Engineer: The target is the toxin ParE1 from Caulobacter: MKPYRLSRRAKADLDDIWTYSEQRWGVEQAADYARELQATIEMIAEHPGMGQPDENLRAGYRRCASGSHVVFYRVGVRVEIIRVLHQSMNARAHLG

The starting nanobody, numbered sequentially along the chain, is: EVQLVESGGGLVQAGGSLRLSCVASGITSSLKYMAWYRQPPGNERDWVATIMNSYSHYADSVKGRFTVSRDNAKNTLYLQMNSLEPEDTATYYCWDHNRRIWGQGTLVTVSS

Predicted complex (target, then binder):
């Protein structure tokens, strides 16, 4: 592990994305989507500058798109993945 | 056995363009998650651009000027660099995320 940490909420987000994607598109497409999302998270951990600063949302936060979702993270001792939200969601409302 | 070889670097005047290539050899499956990095003289390697299956990401310093693309029929990753500035001078490396390998680099020098 351990170039990054998933918050408890981010882990739940990923579980929900899987369930939704499997129901909508089936297991093969859901797996492809999940692999790309996982690769995005891993690449963020390797180079945290890959995403964009999102200081208007919260100081120190960054965001990086992956498909129809946005990965929200911060950089500390190591990268912490805070949330993974659908691009249509209001990030301010869900980061409380 | 798998190797990435960059090419297309050289000397160019500010405002000019270059197209870098990164050819993968020895692979048994297509290229997927790839990236370009650059190392300016005397500095650390910085991220430039990433290409995924359905989208790409760019460092702020290169947005609108650089375009990453991939041709899986040729096992080749490209970086089109336009409106080059002296600050773009660096050795450019490609990175294959799934295979965790670097290319050997190609030098780009942008003169004023």
């Amino acid at each position: 592990m351990k170039p990054y940490r998933l918050s408890r909420r981010a882990k739940a987000d990923l579980d929900d994305i899987w369930t939704y994607s499997e129901q909508r598109w089936g297991v093969e497409q859901a797996a492809d989507y999940a692999r790309e999302l996982q690769a995005t998270i891993e690449m963020i951990a390797e180079h945290p500058g890959m995403g964009q600063p999102d200081e208007n949302l919260r100081a120190g936060y960054r965001r990086c798109a992956s498909g129809s979702h946005v990965v929200f993270y911060r950089v500390g001792v190591r990268v912490e993945i805070i949330r993974v939200l659908h691009q249509s969601m209001n990030a301010r409302a869900h980061l409380g | 056995e798998v190797q990435l070889v960059e090419s297309g670097g050289g000397l160019v005047q500010a405002g000019g363009s270059l197209r870098l290539s990164c050819v993968a050899s020895g692979i048994t499956s297509s290229l997927k998650y790839m990236a370009w990095y650059r190392q300016p003289p005397g500095n650390e390697r910085d991220w430039v651009a990433t290409i995924m299956n359905s989208y790409s990401h760019y460092a702020d310093s290169v947005k609108g000027r650089f375009t990453v693309s991939r041709d899986n029929a040729k096992n080749t990753l490209y970086l089109q660099m336009n409106s080059l500035e002296p600050e773009d001078t660096a050795t450019y490396y490609c990175w294959d995320h799934n295979r965790r390998i670097w290319g050997q680099g190609t030098l780009v020098t942008v003169s004023s």

Analyst: Every structure and binding outcome here is a computed prediction, and none is a measurement.

Engineer: Take the binder changes Y to F at position 33, S to L at 54 and H to L at 57. Y33, in CDR1, rests against the target's E36 and A39. In CDR2, S54 hydrogen-bonds through its backbone to target E36, while H57 contacts target M50, C64 and A65 and bonds to the A65 backbone. Do the changes weaken the interaction?

Analyst: Yes, greatly, in the prediction. No reliable binding arrangement emerges. Leucine cannot replace the histidine's hydrogen bond, which may matter, but three simultaneous changes leave the cause open.

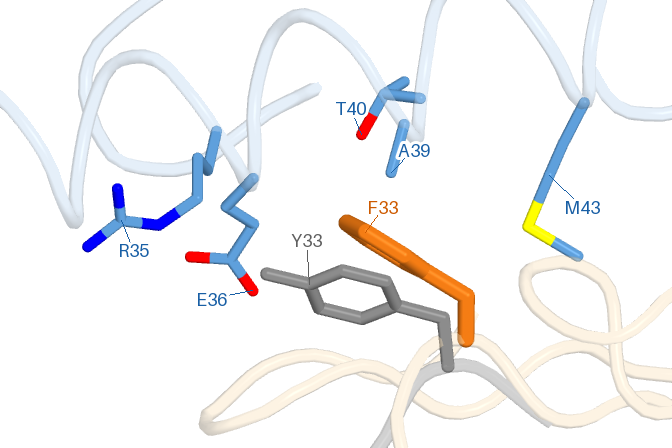
Y to F at position 33, laid onto the earlier pose near target E36 and A39, with the old side chain gray, the new one orange and target residues blue. Dashes in these pictures mark polar contacts in a single prediction; the discussion ignores those that don't recur across predictions.

Engineer: Next are Y to Q at position 55, H to L at 57 and H to K at 97. Y55, in CDR2, lies against target E36 and A65 to G67, hydrogen-bonding to T40 and S66. H57 holds the target's A65 backbone, and H97, in CDR3, bonds to target E42 and touches M43. Which binds more strongly, this variant or the running best?

Analyst: The running best, still the starting design, is predicted to be far stronger. The variant has no dependable pose. Losing both histidines could remove important polar anchors, though neither is tested alone.

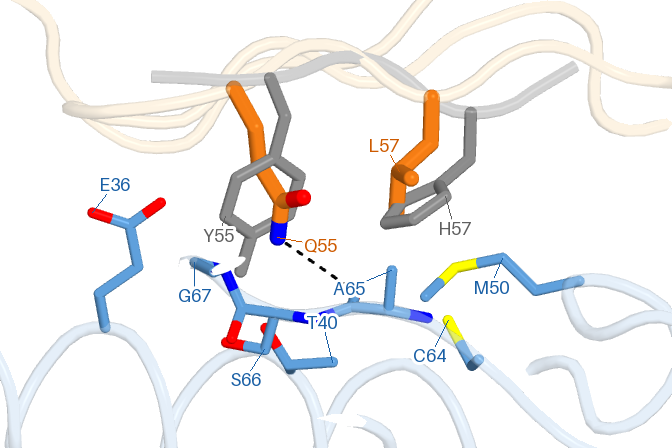
Y to Q at position 55 and H to L at 57, with target E36, T40, M50 and C64 to G67.

Engineer: Consider M to I at position 52 with Y to N at 55. M52, in CDR2, lies along the target helix at E36, A39, T40 and M43, and Y55 bridges that helix and the target's A65 to G67. Will this variant bind worse?

Analyst: No, it is predicted to bind better, and it becomes the running best. I52 keeps to target T40 and M43, while N55 only grazes the tyrosine's former site. The binder's N53 now bonds to target E36 through its side chain instead of its backbone. Smaller residues may let CDR2 settle more comfortably, but the credit belongs to the pair.

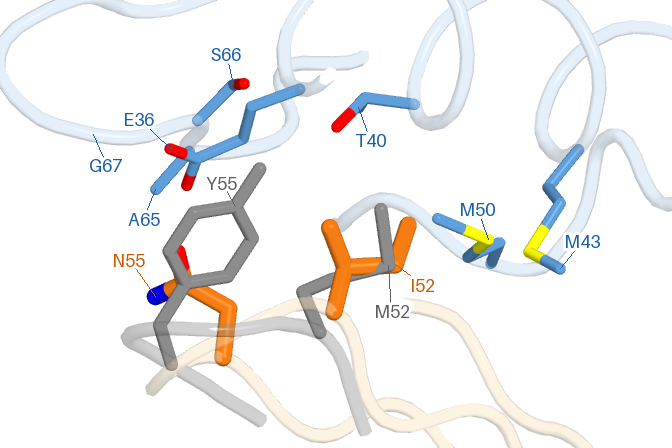
M to I at position 52 and Y to N at 55, with target E36, T40, M43 and A65 to G67.

Engineer: Summarise the consequence of W to T at position 95, in CDR3, where the tryptophan only brushes target M43.

Analyst: Reduced predicted binding. T95 makes no lasting target contact. Gains elsewhere, including a salt bridge from binder R99 to target E46, do not compensate. The large ring may support the binding face from within the nanobody.

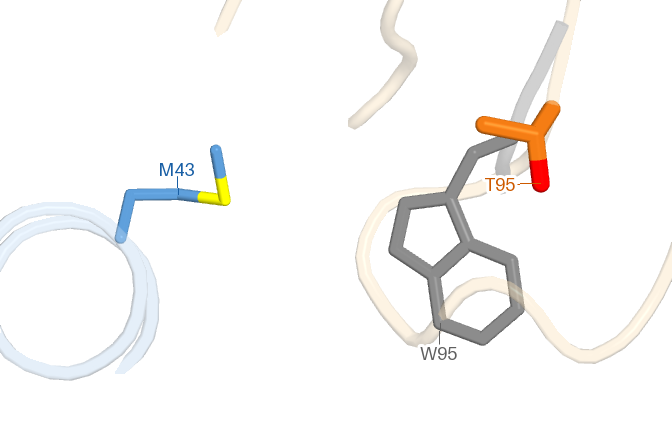
W to T at position 95, with target M43.

Engineer: T50, in CDR2, sits against target M43. Claim: T to Y at position 50 makes a better binder than the running best. Agree or disagree?

Analyst: Disagree; it is predicted to bind far worse. Yet Y50 touches target M43, H47 and M50 and hydrogen-bonds to E46 and H47. Those contacts don't explain the loss. Possibly the ring is too bulky for this central spot.

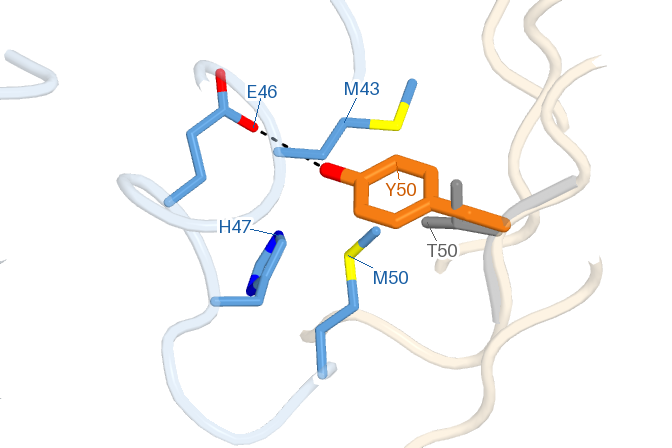
T to Y at position 50, with target M43, E46, H47 and M50.

Engineer: How's binding affected by N to G at position 53? That CDR2 asparagine touches target E36 and hydrogen-bonds to it.

Analyst: Positively, by prediction, so this is the new running best. G53 hardly reaches E36, but the binder's I52 gains contact with target A39. Glycine allows backbone angles that other residues resist, which may seat the loop well enough to outweigh the lost bond.

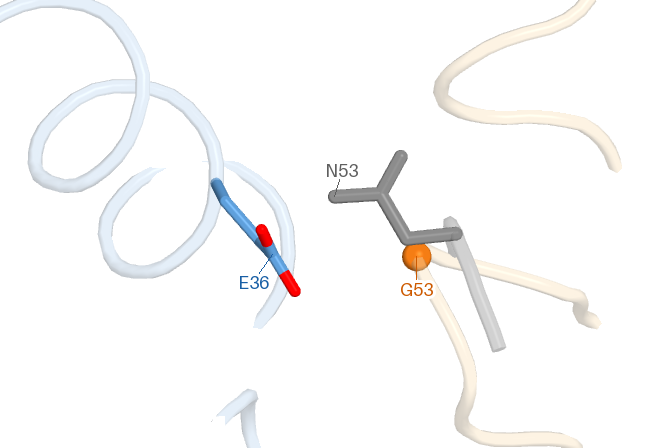
N to G at position 53, with target E36.

Engineer: Now take G to S at position 53, N to W at 55 and R to Y at 100. G53 skims target E36, and N55 now contacts target A65 and bonds to the G67 backbone. R100, in CDR3, forms a salt bridge with target E42. Do these weaken the interaction?

Analyst: Yes, the predicted weakening is large, and the nanobody docks differently. S53 meets target Q38, W55 meets L14, and Y100 just reaches D32 and R35. Added bulk at 55 and lost charge at 100 could each undermine the original placement.

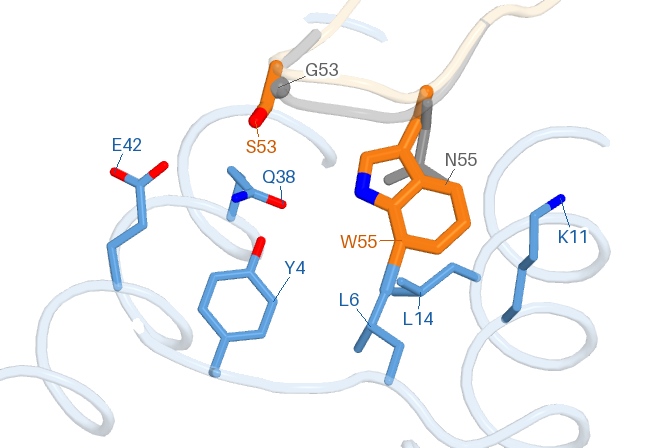
N to W at position 55 and G to S at 53, with the old binder laid onto the new pose near target L14 and Q38.

Engineer: Rank A to F at position 35, N to Y at 55 and R to A at 100 against the running best. A35, in CDR1, lightly touches target M43, N55 holds the target's G67 backbone, and R100 pairs with target E42.

Analyst: The running best is expected to bind far more strongly, and the variant finds no convincing pose. The starting design accommodated tyrosine at 55, so I suspect crowding at 35 or the missing salt bridge, without being able to separate them.

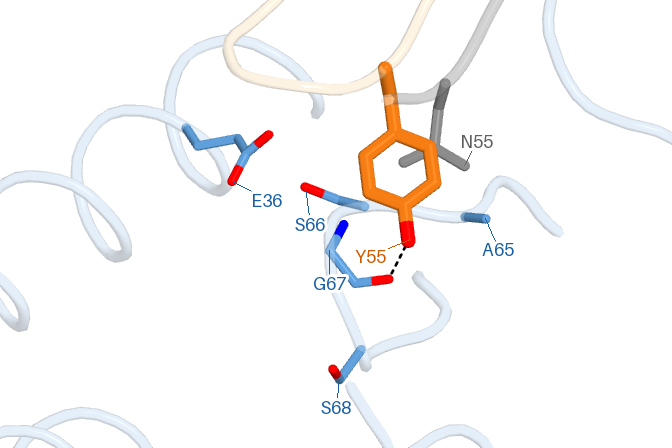
N to Y at position 55, with target E36 and A65 to S68.

Engineer: What about G to K at position 53, H to L at 57 and H to M at 97? G53 is just within reach of target E36, H57 rests on target M50 and C64, and H97 contacts target A39 and M43 while bonding to E42. Will binding be worse?

Analyst: Yes, far worse in the model. K53 forms salt bridges with target D32 and E36, and L57 and M97 keep the histidines' nonpolar contacts. However, target E42 loses its bonds to binder positions 97 and 100, and N55 lets go of target A65 and G67. The new charge pairs apparently cannot make up for those anchors.

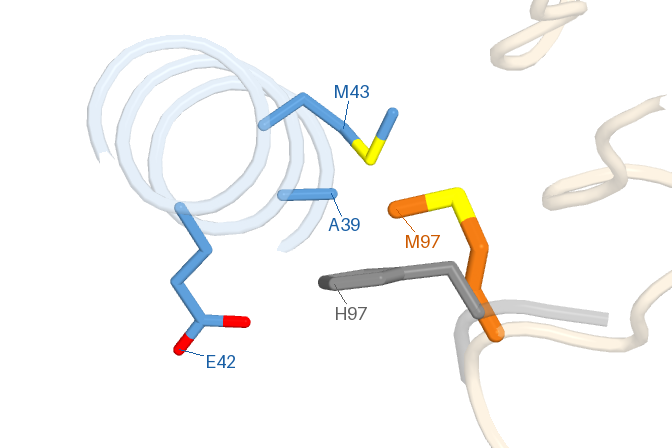
H to M at position 97, with target A39, E42 and M43.

Engineer: Summarise the consequence of A to M at position 35 with S to P at 54. The old residues make only glancing contact, A35 with target M43 and S54 with target E36.

Analyst: Binding is predicted to drop. The binder's M35 presses against target M43, and P54 meets target G67. Meanwhile binder T50 loses M43, and R100 loses its salt bridge to E42. The longer side chain or the rigid proline may shift the binding face.

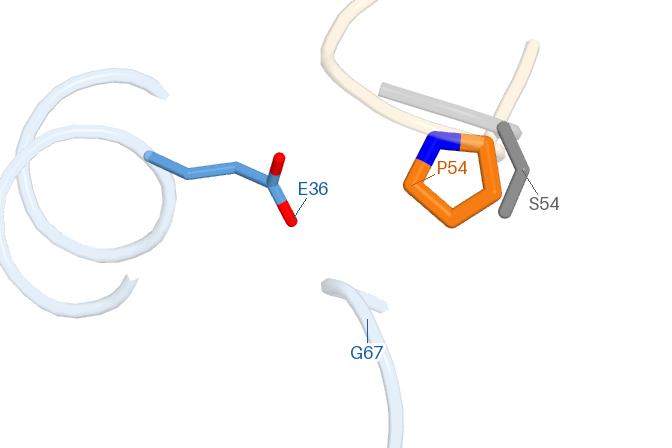
S to P at position 54, with target E36 and G67.

Engineer: Take Y to K at position 33, N to L at 55 and H to D at 97. Y33 covers target R35, E36 and A39, while N55 and H97 bond to the target's G67 backbone and E42 respectively. Claim: this variant beats the running best.

Analyst: Disagree; predicted binding is far worse, with no trustworthy pose. Aspartate at 97 would put negative charge beside target E42, and leucine cannot make the asparagine's hydrogen bond. Either could contribute.

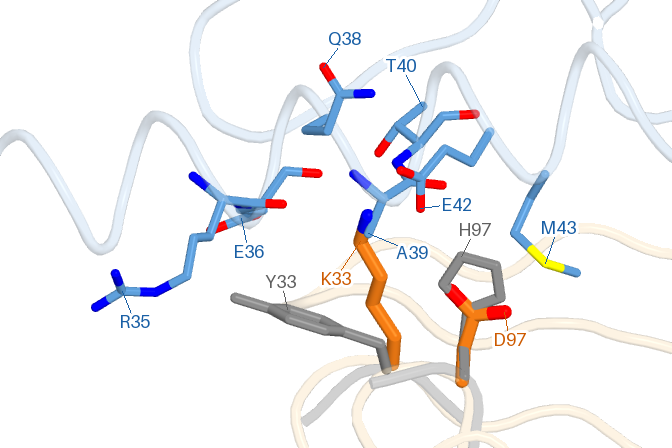
Y to K at position 33 and H to D at 97, laid onto the earlier pose near target R35, E36, A39 and E42.

Engineer: How's binding affected by S to A at position 29, a CDR1 residue with no persistent target contact?

Analyst: It isn't, really, according to the prediction. A29 also stays clear of the target, so the hydroxyl seems dispensable. The running best is unchanged.

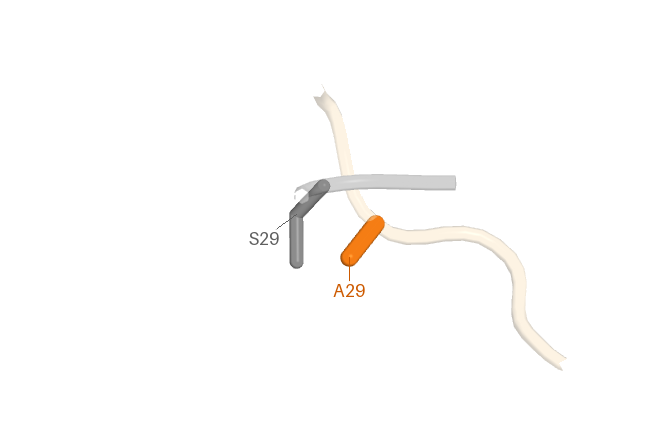
S to A at position 29, with no target residue near enough to draw.

Engineer: Try K to S at position 32, Y to L at 33 and I to P at 52. The binder's K32, in CDR1, grazes the target's D32. Y33 lies over target R35, E36 and A39, and I52 over A39, T40 and M43. Does the interaction weaken?

Analyst: Yes, it is predicted to weaken. S32 loses touch with the target, L33 meets A39 and M43, and P52 contacts E36 instead. Despite gains elsewhere, such as a backbone bond from binder G53 to target E36, losing isoleucine's fit or lysine's charge may be costly.

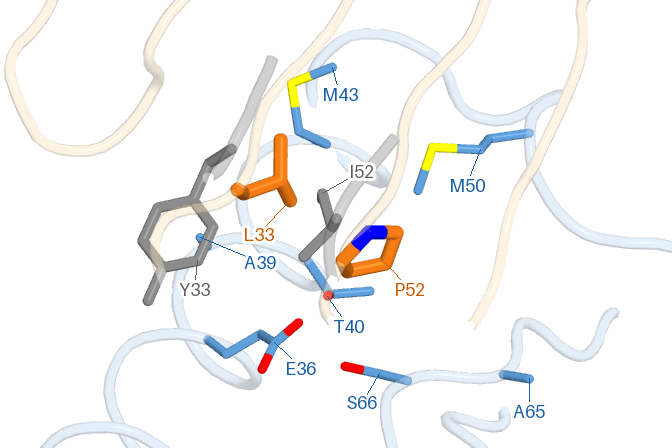
Y to L at position 33 and I to P at 52, with target E36, A39, T40 and M43.

Engineer: Rank A to F at position 35, on its own, against the running best. The alanine only just reaches target M43.

Analyst: The running best is far stronger in the prediction. F35 does contact M43, but binder T50 loses that residue, I52 loses target T40, and H97 loses target A39. The ring seems to wedge its neighbours off the helix. This change alone could account for the earlier variant that contained it.

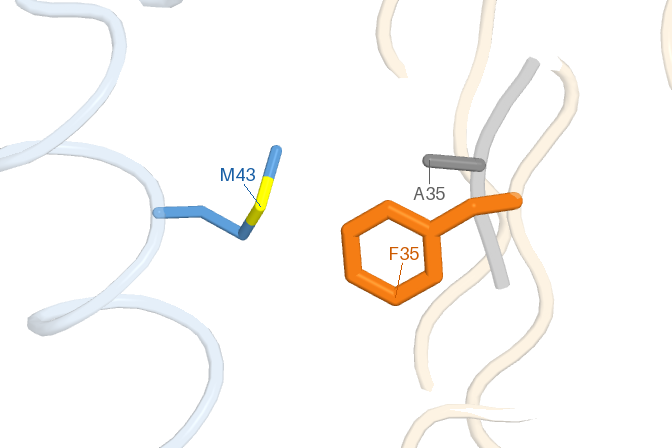
A to F at position 35, with target M43.

Engineer: Consider Y to E at position 33, I to L at 52 and G to D at 53. Y33 and I52 flank target A39 on the helix, and G53 skims target E36. Is this variant going to bind worse?

Analyst: No, about equally by prediction, so the running best stays. E33 contacts target E36 and A39, L52 shifts to E36 and S66, and D53 bonds to E36 through its backbone. Both new acids sit near E36's negative charge, and binder K32 approaches the positive target R35. New contacts, including binder H57 with target A65, may offset the repulsion.

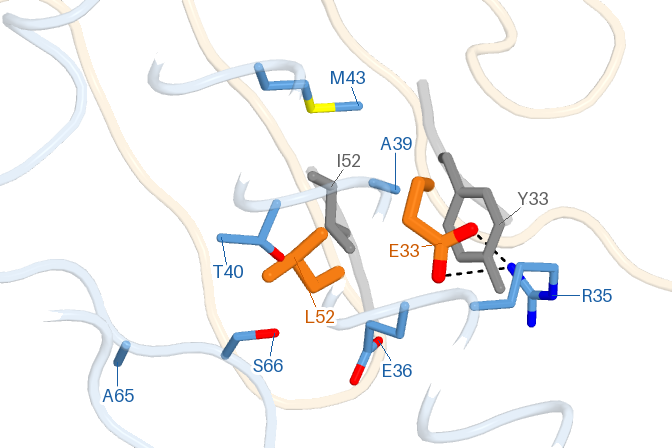
Y to E at position 33 and I to L at 52, with target E36, A39 and S66.

Engineer: Summarise the consequence of A to E at position 35, T to V at 50 and I to V at 52. All three old residues touch target M43, A35 only faintly, and I52 also reaches A39 and T40.

Analyst: Reduced binding is predicted. E35 hydrogen-bonds to target H47, V50 contacts target M43 and M50, and V52 retains only M43. Binder H97 and R100 both lose their bonds to target E42, and H97 also leaves A39. Enlarging position 35 may again displace its neighbours, though the valines could share the blame.

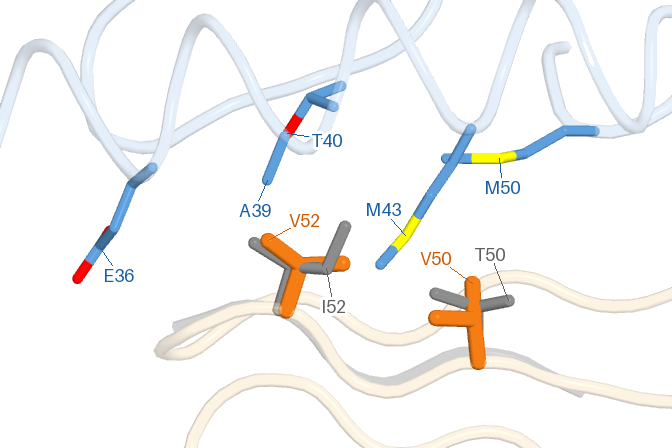
I to V at position 52 and T to V at 50, with target A39, T40, M43 and M50.

Engineer: Take Y to A at position 33, M to A at 34 and R to K at 100. Y33 spans target R35, E36 and A39, its CDR1 neighbour M34 has no stable target contact, and R100 pairs with target E42. Claim: this is a better binder than the running best.

Analyst: Agree, it is predicted to bind better, and all three changes carry forward. A33 only brushes target A39, A34 stays off the target, and K100 preserves the E42 salt bridge. Trimming CDR1 may allow a closer approach, but the contacts don't reveal which change helps.

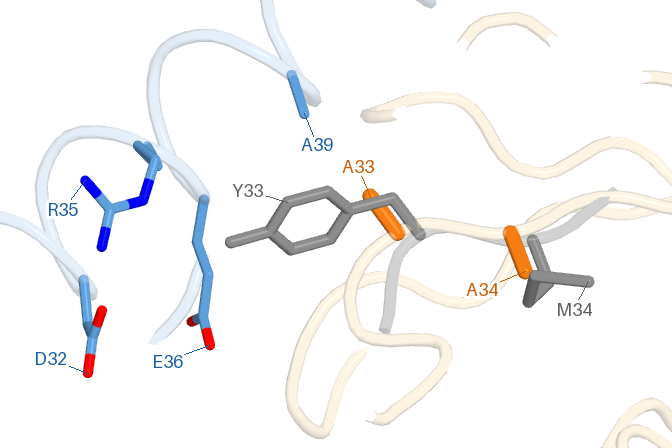
Y to A at position 33 and M to A at 34, with target D32, R35, E36 and A39.

Engineer: Which design is best overall?

Analyst: That last variant, which has a confidently modelled interface and is predicted to bind far better than the start. It carries A33, A34, I52, G53, N55 and K100: EVQLVESGGGLVQAGGSLRLSCVASGITSSLKAAAWYRQPPGNERDWVATIIGSNSHYADSVKGRFTVSRDNAKNTLYLQMNSLEPEDTATYYCWDHNRKIWGQGTLVTVSS

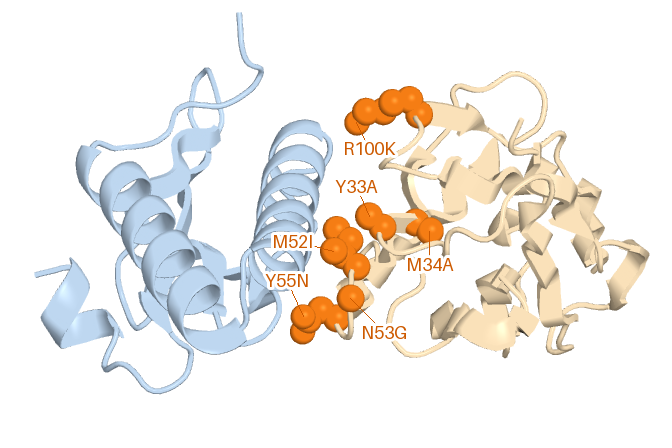
The whole final complex, with the target pale blue, the binder pale orange and side chains that differ from the start as orange spheres.

Engineer: So what does this target want from a binder?

Analyst: The predictions favor compact side chains against the target helix from E36 to M43, with polar anchors around them. Binder T50 and I52 cover that helix, beside a small residue at 35 and glycine at 53. Framework Y37 and W47 meet target H47, and W95 is worth keeping despite its slight contact.

Target E42 favors a hydrogen-bonding histidine at binder position 97 and a positive residue at 100, while binder K32 pairs with target D32. Binder N55 and H57 bond to the target backbone at G67 and A65. Every variant replacing either histidine fares far worse, though always alongside other changes.

The predictions argue against bulky rings at binder positions 35 and 50, and against new contacts that come at the cost of the bonds to target E42.